# Substitutions in a nanobody against cytochrome b562

The target was cytochrome b562 from Bdellovibrionales: MRKFFALTLMTLTMVTTAAFAQDAGPAAGSLKHNMKEAGTLFKAIGATIADTTKNADNAQRAGQMADLFKLALNQTPDHLSEIPEAQRAEALKGYQEMIQKVIDHSLALQQAFLNNDNATAATIYKEMKELKSDGHDQYDP

The starting nanobody, numbered sequentially along its chain: QVQLVETGGGLVQPGGSLRLSCTASGFTVSSQFMTWYRQAPGKQRELVAVIMPGGGDTNYTDSVRGRFTISRDNTKNMVYLQMNSLKPEDTAVYYCNVGGSFSWGQGTQVTVSS

Predicted starting complex, target first:
Amino acid sequence: MRKFFALTLMTLTMVTTAAFAQDAGPAAGSLKHNMKEAGTLFKAIGATIADTTKNADNAQRAGQMADLFKLALNQTPDHLSEIPEAQRAEALKGYQEMIQKVIDHSLALQQAFLNNDNATAATIYKEMKELKSDGHDQYDP
Amino acid sequence: QVQLVETGGGLVQPGGSLRLSCTASGFTVSSQFMTWYRQAPGKQRELVAVIMPGGGDTNYTDSVRGRFTISRDNTKNMVYLQMNSLKPEDTAVYYCNVGGSFSWGQGTQVTVSS
Repeated sequence: MRKFFALTLMTLTMVTTAAFAQDAGPAAGSLKHNMKEAGTLFKAIGATIADTTKNADNAQRAGQMADLFKLALNQTPDHLSEIPEAQRAEALKGYQEMIQKVIDHSLALQQAFLNNDNATAATIYKEMKELKSDGHDQYDP
Repeated sequence: QVQLVETGGGLVQPGGSLRLSCTASGFTVSSQFMTWYRQAPGKQRELVAVIMPGGGDTNYTDSVRGRFTISRDNTKNMVYLQMNSLKPEDTAVYYCNVGGSFSWGQGTQVTVSS
């Protein structure tokens, strides 16, 4: 029997941090595809975030991001089965908490655009960027 | 004015199939992020399926993956939800909407009961 536990402990930390970077399953419907589409919307918002004439478009994009993250909340990460069974509930909880934070930020971002409050929108956008960057930094030290 | 009208609901036995239709007016469905939501009695509305603008990539919540298919007909300006292998847990009012929208139509009732 190989000593997977030491490697699993290290990979568990990396897997928890990279829970959003799921392997692509079959075409549409995978968690990875869902996250890719959300990333496309996020990038489009960032490109026009200071342009108040785009606020209606960006409010819709933010709502669409929230929709995609709501799907992600109800999707099982593909790599969950690679985590030792005793740690799966905690890993799933951490994933769901992260997704819920992003849902809440997406809806707050939408509301900021609807209110034409681009300063608040920029603050929320930066917070969402940091959420994604924290996961990436832990995965790629 | 944007309008979405859902039809095709009904009573079906477990294992059966239904096809829901969504007729859109006031916009072109192929240019929009289109969704199906459902709401069971006493529960919050939950997202079931999405279809992206342009290329039409789709995505689903895990509980319906492999059983439900969202599609659209751009010539008729309609969106569909094909529901196969229906279970009692699929019983709900189903709503079609543009992604990110806050307003809802009346929906169409789907009841799966033996």

Every structure and every effect on binding described here was a computational prediction, not a measurement.

## Step 1: V50Y

Against the starting design, the V50Y variant lost heavily on predicted affinity. Val50, in the binder's CDR2, had rested against Leu71 on a target helix, and with tyrosine there the complex could not be modelled reliably. A large phenolic ring probably could not fit where the small branched side chain had. The starting design remained the template, the best design so far, on which each step was built.

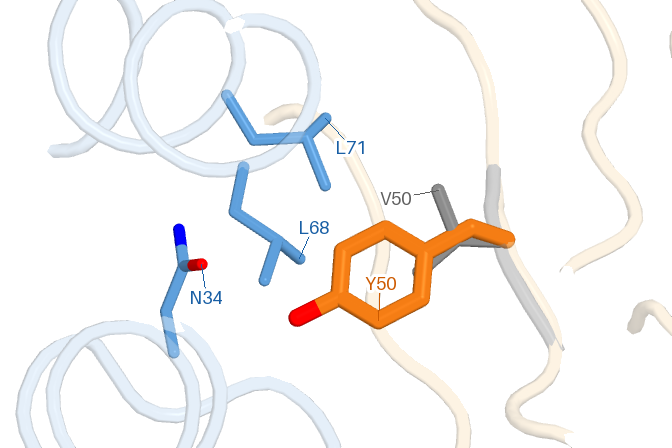
V50Y laid onto the earlier pose near target Asn34, Leu68 and Leu71, with the old side chain gray, the new one orange and target residues blue. Throughout, dashed lines are the polar contacts of just the one model drawn; the discussion ignores those that don't recur across predictions.

## Step 2: N97H

After N97H, the binder showed a predicted gain in affinity over the template. Asn97, at the base of CDR3, had made no consistent contact with the target, whereas histidine just reached the target's Asp67. An imidazole is a reasonable neighbor for a carboxylate, but so faint a contact hardly explained the gain. N97H was carried forward.

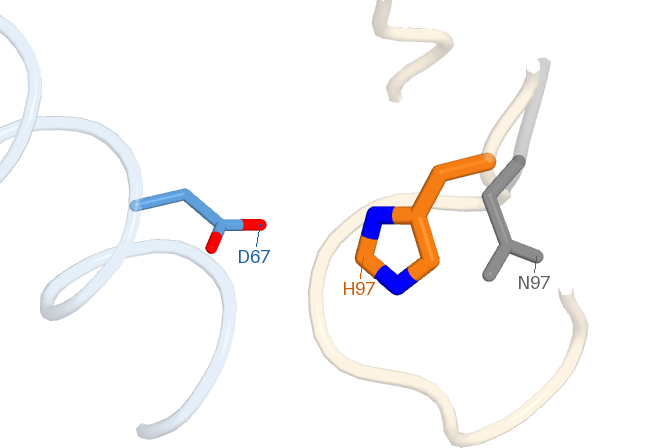
N97H beside target Asp67.

## Step 3: H97R/G100L

With H97R/G100L, modelled binding deteriorated sharply, and no dependable binding mode emerged. In the template, the binder's His97 grazed the target's Asp67, while Gly100 in CDR3 hydrogen-bonded through its backbone to target Asp67 and Gln110. Such bonds bring the main chain close to the target, so leucine may have lacked room. The long arginine could also have been responsible, and the pair, which could not be separated here, was dropped.

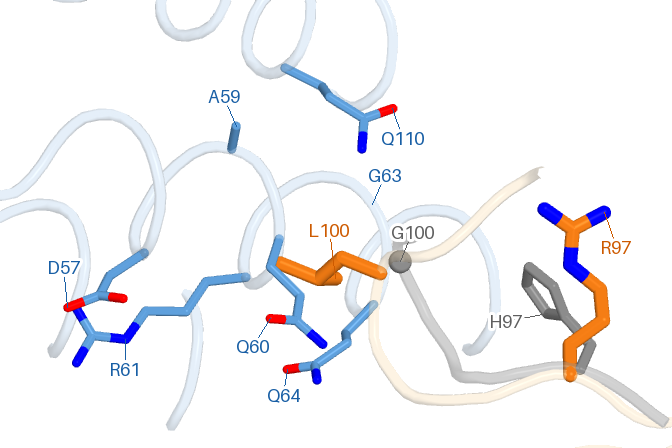
H97R/G100L laid onto the earlier pose, with target residues including Gln60, Gly63, Gln64 and Gln110.

## Step 4: N59M

After N59M, the predicted affinity for the target was much lower. The binder's Asn59, in CDR2, had lain against target Gly29 and Leu71 and hydrogen-bonded to Gln75 and the backbone of Ser30. Methionine kept Leu71 and reached His33, Asn34, Glu37 and Leu68, but it could not replace the amide's hydrogen bonds.

The neighboring framework suffered too: the binder's Tyr60 lost its backbone bond to target Gln75, and Asp62 lost bonds to Asn74 and Thr76. Broader packing apparently did not compensate for this polar network, so Asn59 stayed.

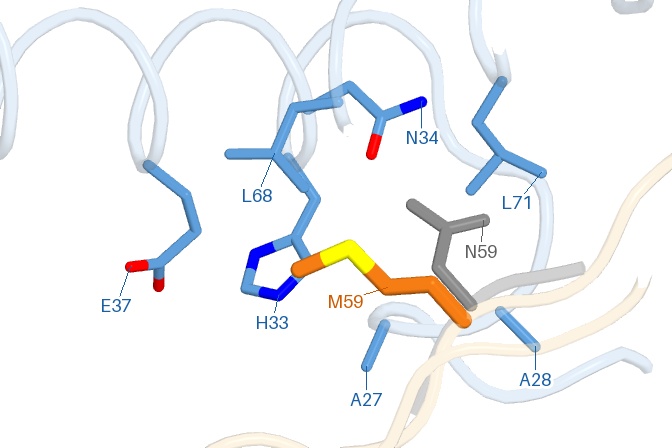
N59M among target residues including His33, Asn34, Glu37, Leu68 and Leu71.

## Step 5: F102D

The F102D variant roughly tied with the template on computed affinity. Phe102 in the binder's CDR3 had leaned on the target's Leu114, and aspartate found no lasting partner. Hydrogen bonds also disappeared from binder Tyr60 to target Gln75, from Asp62 to Thr76 and from Gly100 to Asp67. The contacts did not explain why these losses cost so little, though the tie suggested that the aromatic ring was dispensable. The template kept Phe102.

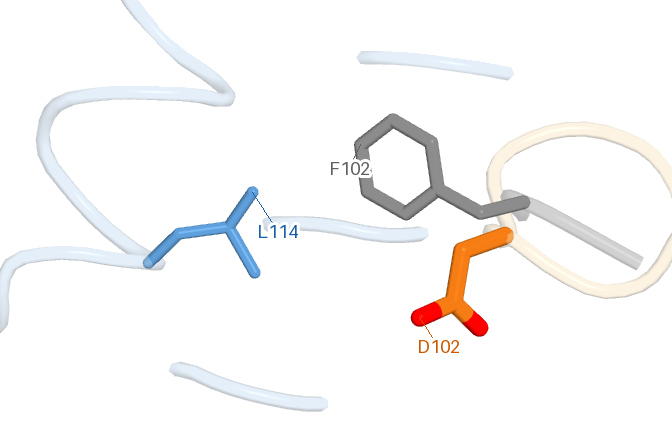
F102D beside target Leu114.

## Step 6: G100A

G100A brought a large loss in expected affinity, and the binder could no longer be placed with any certainty. Alanine added only a methyl group to the CDR3 residue whose backbone had bonded to target Asp67 and Gln110. Either there was no space for a side chain, or the loop needed a backbone conformation that glycine adopts most easily. Gly100 was retained, and this result suggested that G100L alone could have accounted for step 3.

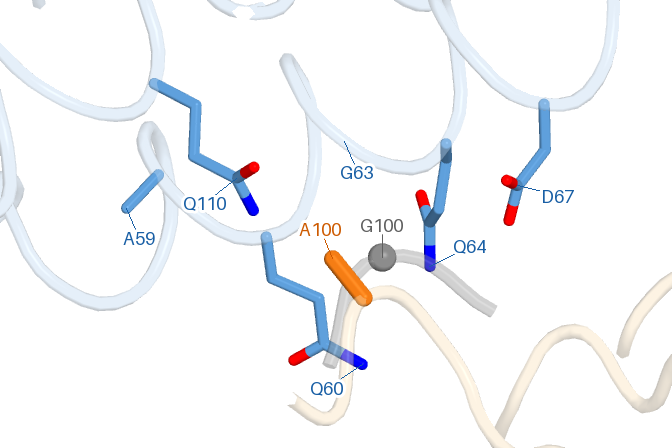
G100A laid onto the earlier pose, with target residues including Gly63, Gln64, Asp67 and Gln110.

## Step 7: N59T

With N59T, predicted binding fell far below that of the template, leaving no trustworthy model of the complex. Threonine is polar, but it is shorter than asparagine and branches close to the backbone. Its hydroxyl probably could not bridge the target's Ser30 backbone and Gln75 as the binder's amide had. Taken with methionine, this pointed to a need for specific hydrogen-bonding geometry, and the substitution was discarded.

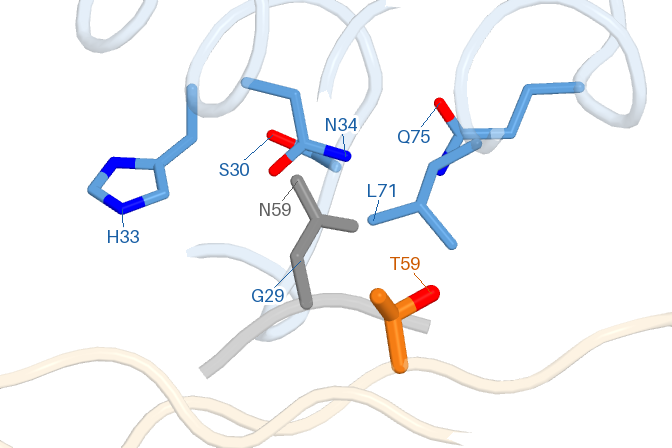
N59T with target residues including Gly29, Ser30, Leu71 and Gln75.

## Step 8: F33M/H97F

After F33M/H97F, the modelled affinity was much lower. The binder's Phe33, in CDR1, had covered target Gln64 and Leu68, and His97 had sat at the edge of target Asp67. The variant had no well-defined placement from which to read new contacts. Phenylalanine at 97 would have offered a carboxylate no polar partner, and methionine at 33 removed a flat packing surface, but neither could be blamed individually. The template was unchanged.

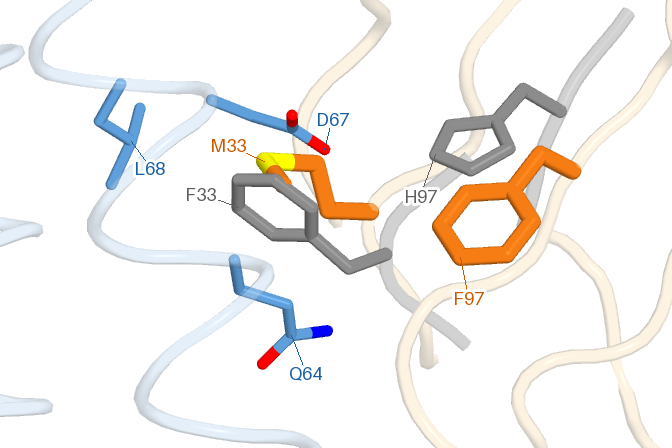
F33M/H97F near target Gln64, Asp67 and Leu68.

## Step 9: F33P

Against the template, the F33P variant lost badly on predicted affinity, and its position on the target was uncertain. Proline probably could not reach across target Gln64 and Leu68 as the binder's phenylalanine had. It also removes a backbone NH and restricts the main chain, which may have distorted CDR1. It was not kept.

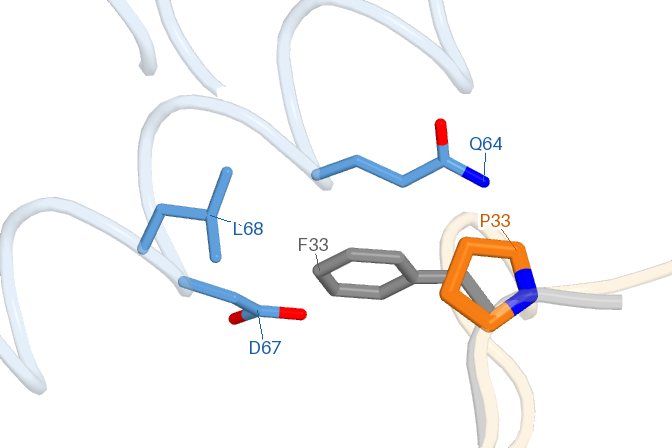
F33P laid onto the earlier pose near target Gln64, Asp67 and Leu68.

## Step 10: F33W

After F33W, the binder showed a loss in computed affinity, though a milder one than with proline. Tryptophan met the same target residues as phenylalanine, Gln64 and Leu68, and the differences appeared in and around CDR2. The binder's Asn59 left target Gly29 and traded its hydrogen bond to Gln75 for one to Asn34, while Tyr60 also let go of Gln75. The larger ring may have nudged the whole nanobody enough to disturb these distant bonds. The template stood.

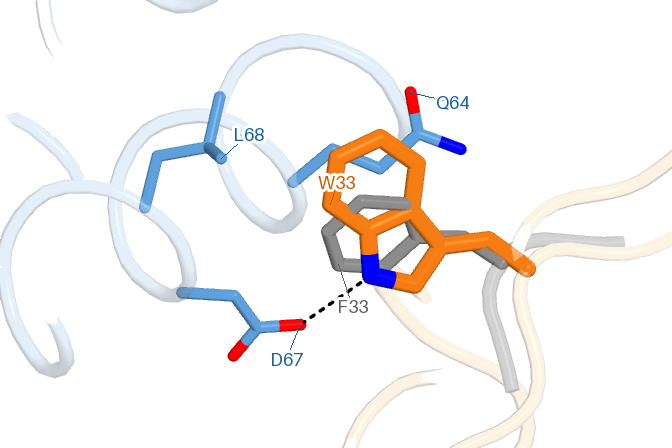
F33W near target Gln64, Asp67 and Leu68.

## Step 11: T58G

With T58G, predicted binding improved over the template. Thr58 in the binder's CDR2 had only brushed the target's Gly29, and glycine made no persistent contact at all. Nearby, however, the framework residue Thr61 settled against target Asn74. The benefit was therefore probably indirect: a more flexible backbone next to Asn59 may have let this stretch seat better. T58G joined N97H in the template.

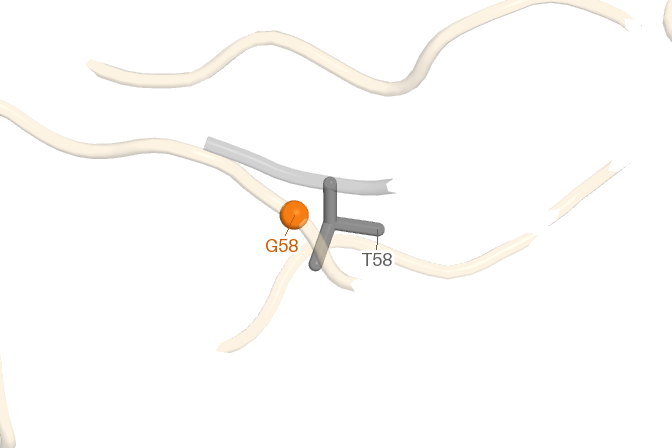
T58G, with no target residue close enough to be drawn.

## Step 12: N59Y/G100E

After N59Y/G100E, the expected affinity dropped steeply, and no convincing complex was obtained. The binder's Asn59 had touched target Leu71 and bonded to Ser30 and Gln75, while the Gly100 backbone had bonded to Asp67 and Gln110. Tyrosine replaced a compact amide with a bulky ring, and glutamate put an acid near the target's Asp67. Both positions had already proved sensitive on their own, so either substitution might have sufficed. Neither was adopted.

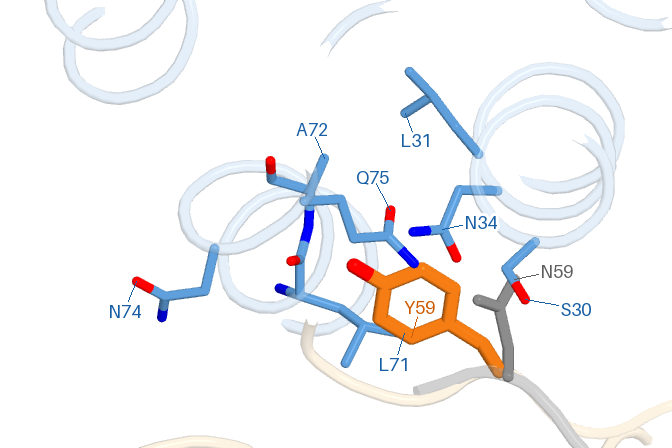
N59Y laid onto the earlier pose, with target residues including Ser30, Leu71, Asn74 and Gln75.

## Step 13: F33R

The F33R variant lost to the template by a wide margin in predicted affinity. One might have expected the binder's arginine to pair with target Glu37 or Asp67, but no credible binding mode was found. Phenylalanine's partners had been Gln64 and the nonpolar Leu68, and burying a charged group against that patch was probably costly. Arginine was rejected.

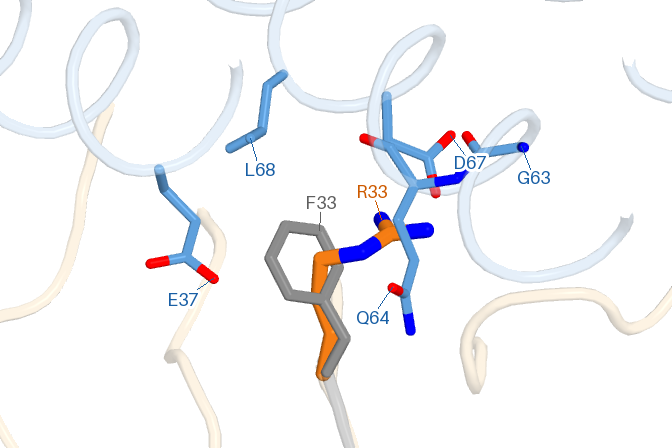
F33R laid onto the earlier pose, with target residues including Glu37, Gln64, Asp67 and Leu68.

## Step 14: V50H/G100K

V50H/G100K produced a large loss in modelled affinity and left the binder's orientation unresolved. Histidine put a polar ring where the binder's Val50 had met target Leu71, and lysine put a long side chain where the Gly100 backbone had approached Asp67 and Gln110. Any attraction between lysine and Asp67 did not rescue the pair. The result fitted the earlier signs of crowding at both positions without distinguishing between them, and the template was retained.

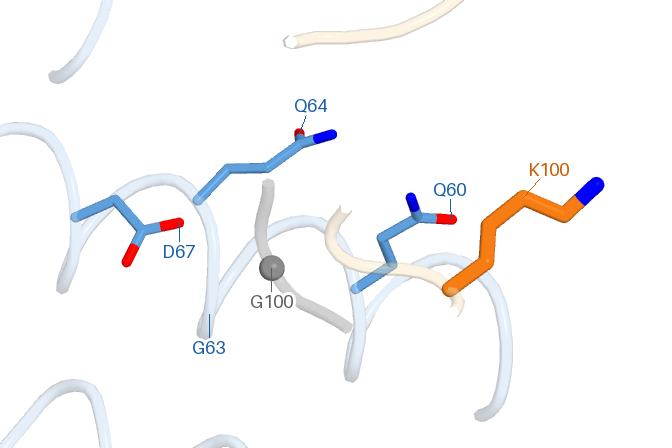
G100K laid onto the earlier pose near target Gln60, Gly63, Gln64 and Asp67.

## Step 15: F33M/T35N

With F33M/T35N, computed binding improved over the template. In the binder's CDR1, Met33 preserved the contacts with target Gln64 and Leu68 and added Asp67. Thr35 had been only marginally in touch with Asp67, whereas Asn35 formed a hydrogen bond to it.

A flexible nonpolar chain beside an amide donor plausibly suited this partly greasy, partly acidic helix face. Neither substitution was tested alone, so the credit belonged to the pair. Methionine was clearly tolerated here, which cast suspicion on H97F in step 8, although the backgrounds differed. Both substitutions entered the template.

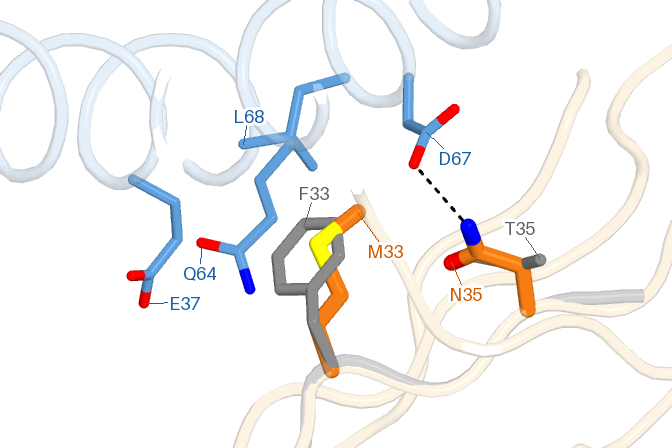
F33M/T35N with target Glu37, Gln64, Asp67 and Leu68.

## Step 16: G100E

After G100E, the predicted affinity was much lower. The binder's Glu100 formed a salt bridge with target Lys70 and contacted Leu107, but it sat close to the like-charged Asp67 and lacked glycine's backbone bonds to Asp67 and Gln110. The binder's Gly99 also lost its backbone bond to target Gln60. New packing of binder Met52 against target Leu68, and of Asn59 against Asn34, did not compensate.

Repulsion may have contributed, but neutral alanine had also fared badly, so the common cause was more likely the loss of glycine's close backbone approach. Gly100 stayed.

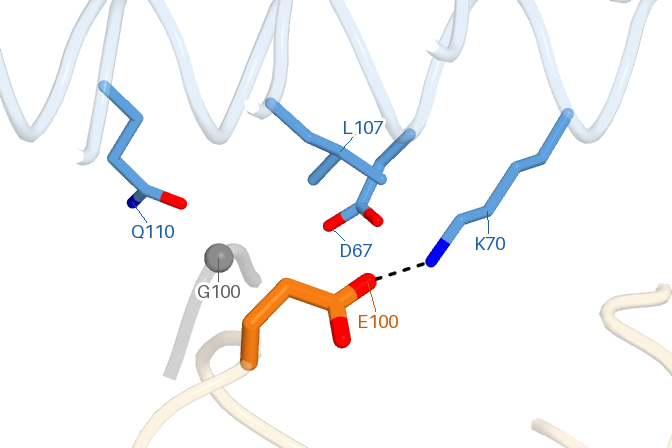
G100E, with the old binder laid onto the new pose, near target Asp67, Lys70, Leu107 and Gln110.

## What the target wanted from a binder

The best design came from step 15 and carried F33M/T35N/T58G/N97H. Its interface was modelled with confidence, and its predicted binding was far better than that of the starting nanobody.

Its sequence was: QVQLVETGGGLVQPGGSLRLSCTASGFTVSSQMMNWYRQAPGKQRELVAVIMPGGGDGNYTDSVRGRFTISRDNTKNMVYLQMNSLKPEDTAVYYCHVGGSFSWGQGTQVTVSS

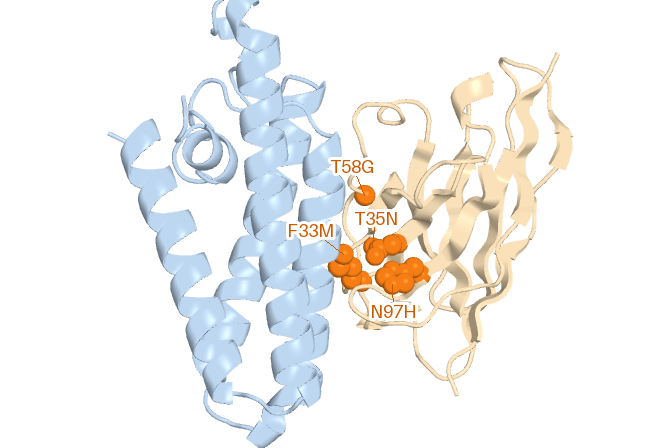
The final complex, with the target pale blue, the binder pale orange and the side chains that differ from the start as orange spheres.

The predictions favored neutral hydrogen-bond donors around the target's Asp67, supplied by the binder's Asn35, Tyr37 and Gly100 backbone, with histidine preferred over asparagine at 97. Beside these, they favored moderately sized nonpolar side chains: binder Met33, paired with Asn35, over target Gln64 and Leu68, and Val50 against Leu71. The binder's Leu47 also covered Leu71, but was never varied.

A second anchor was polar. The binder's Asn59 bridged target Ser30 and Gln75, while framework residues Tyr60, Thr61 and Asp62 held the stretch from Asn74 to Thr76, apparently helped by glycine at 58. At the other end, binder Gln32 and Gly99 bonded to target Gln60, and Phe102 seemed to matter little.

The predictions argued against every replacement tried for the binder's Gly100 or Asn59, against bulky rings at 50, and against proline, arginine or tryptophan at 33. Extra packing and even a new salt bridge did not pay when they came at the expense of the hydrogen bonds at positions 59 and 100.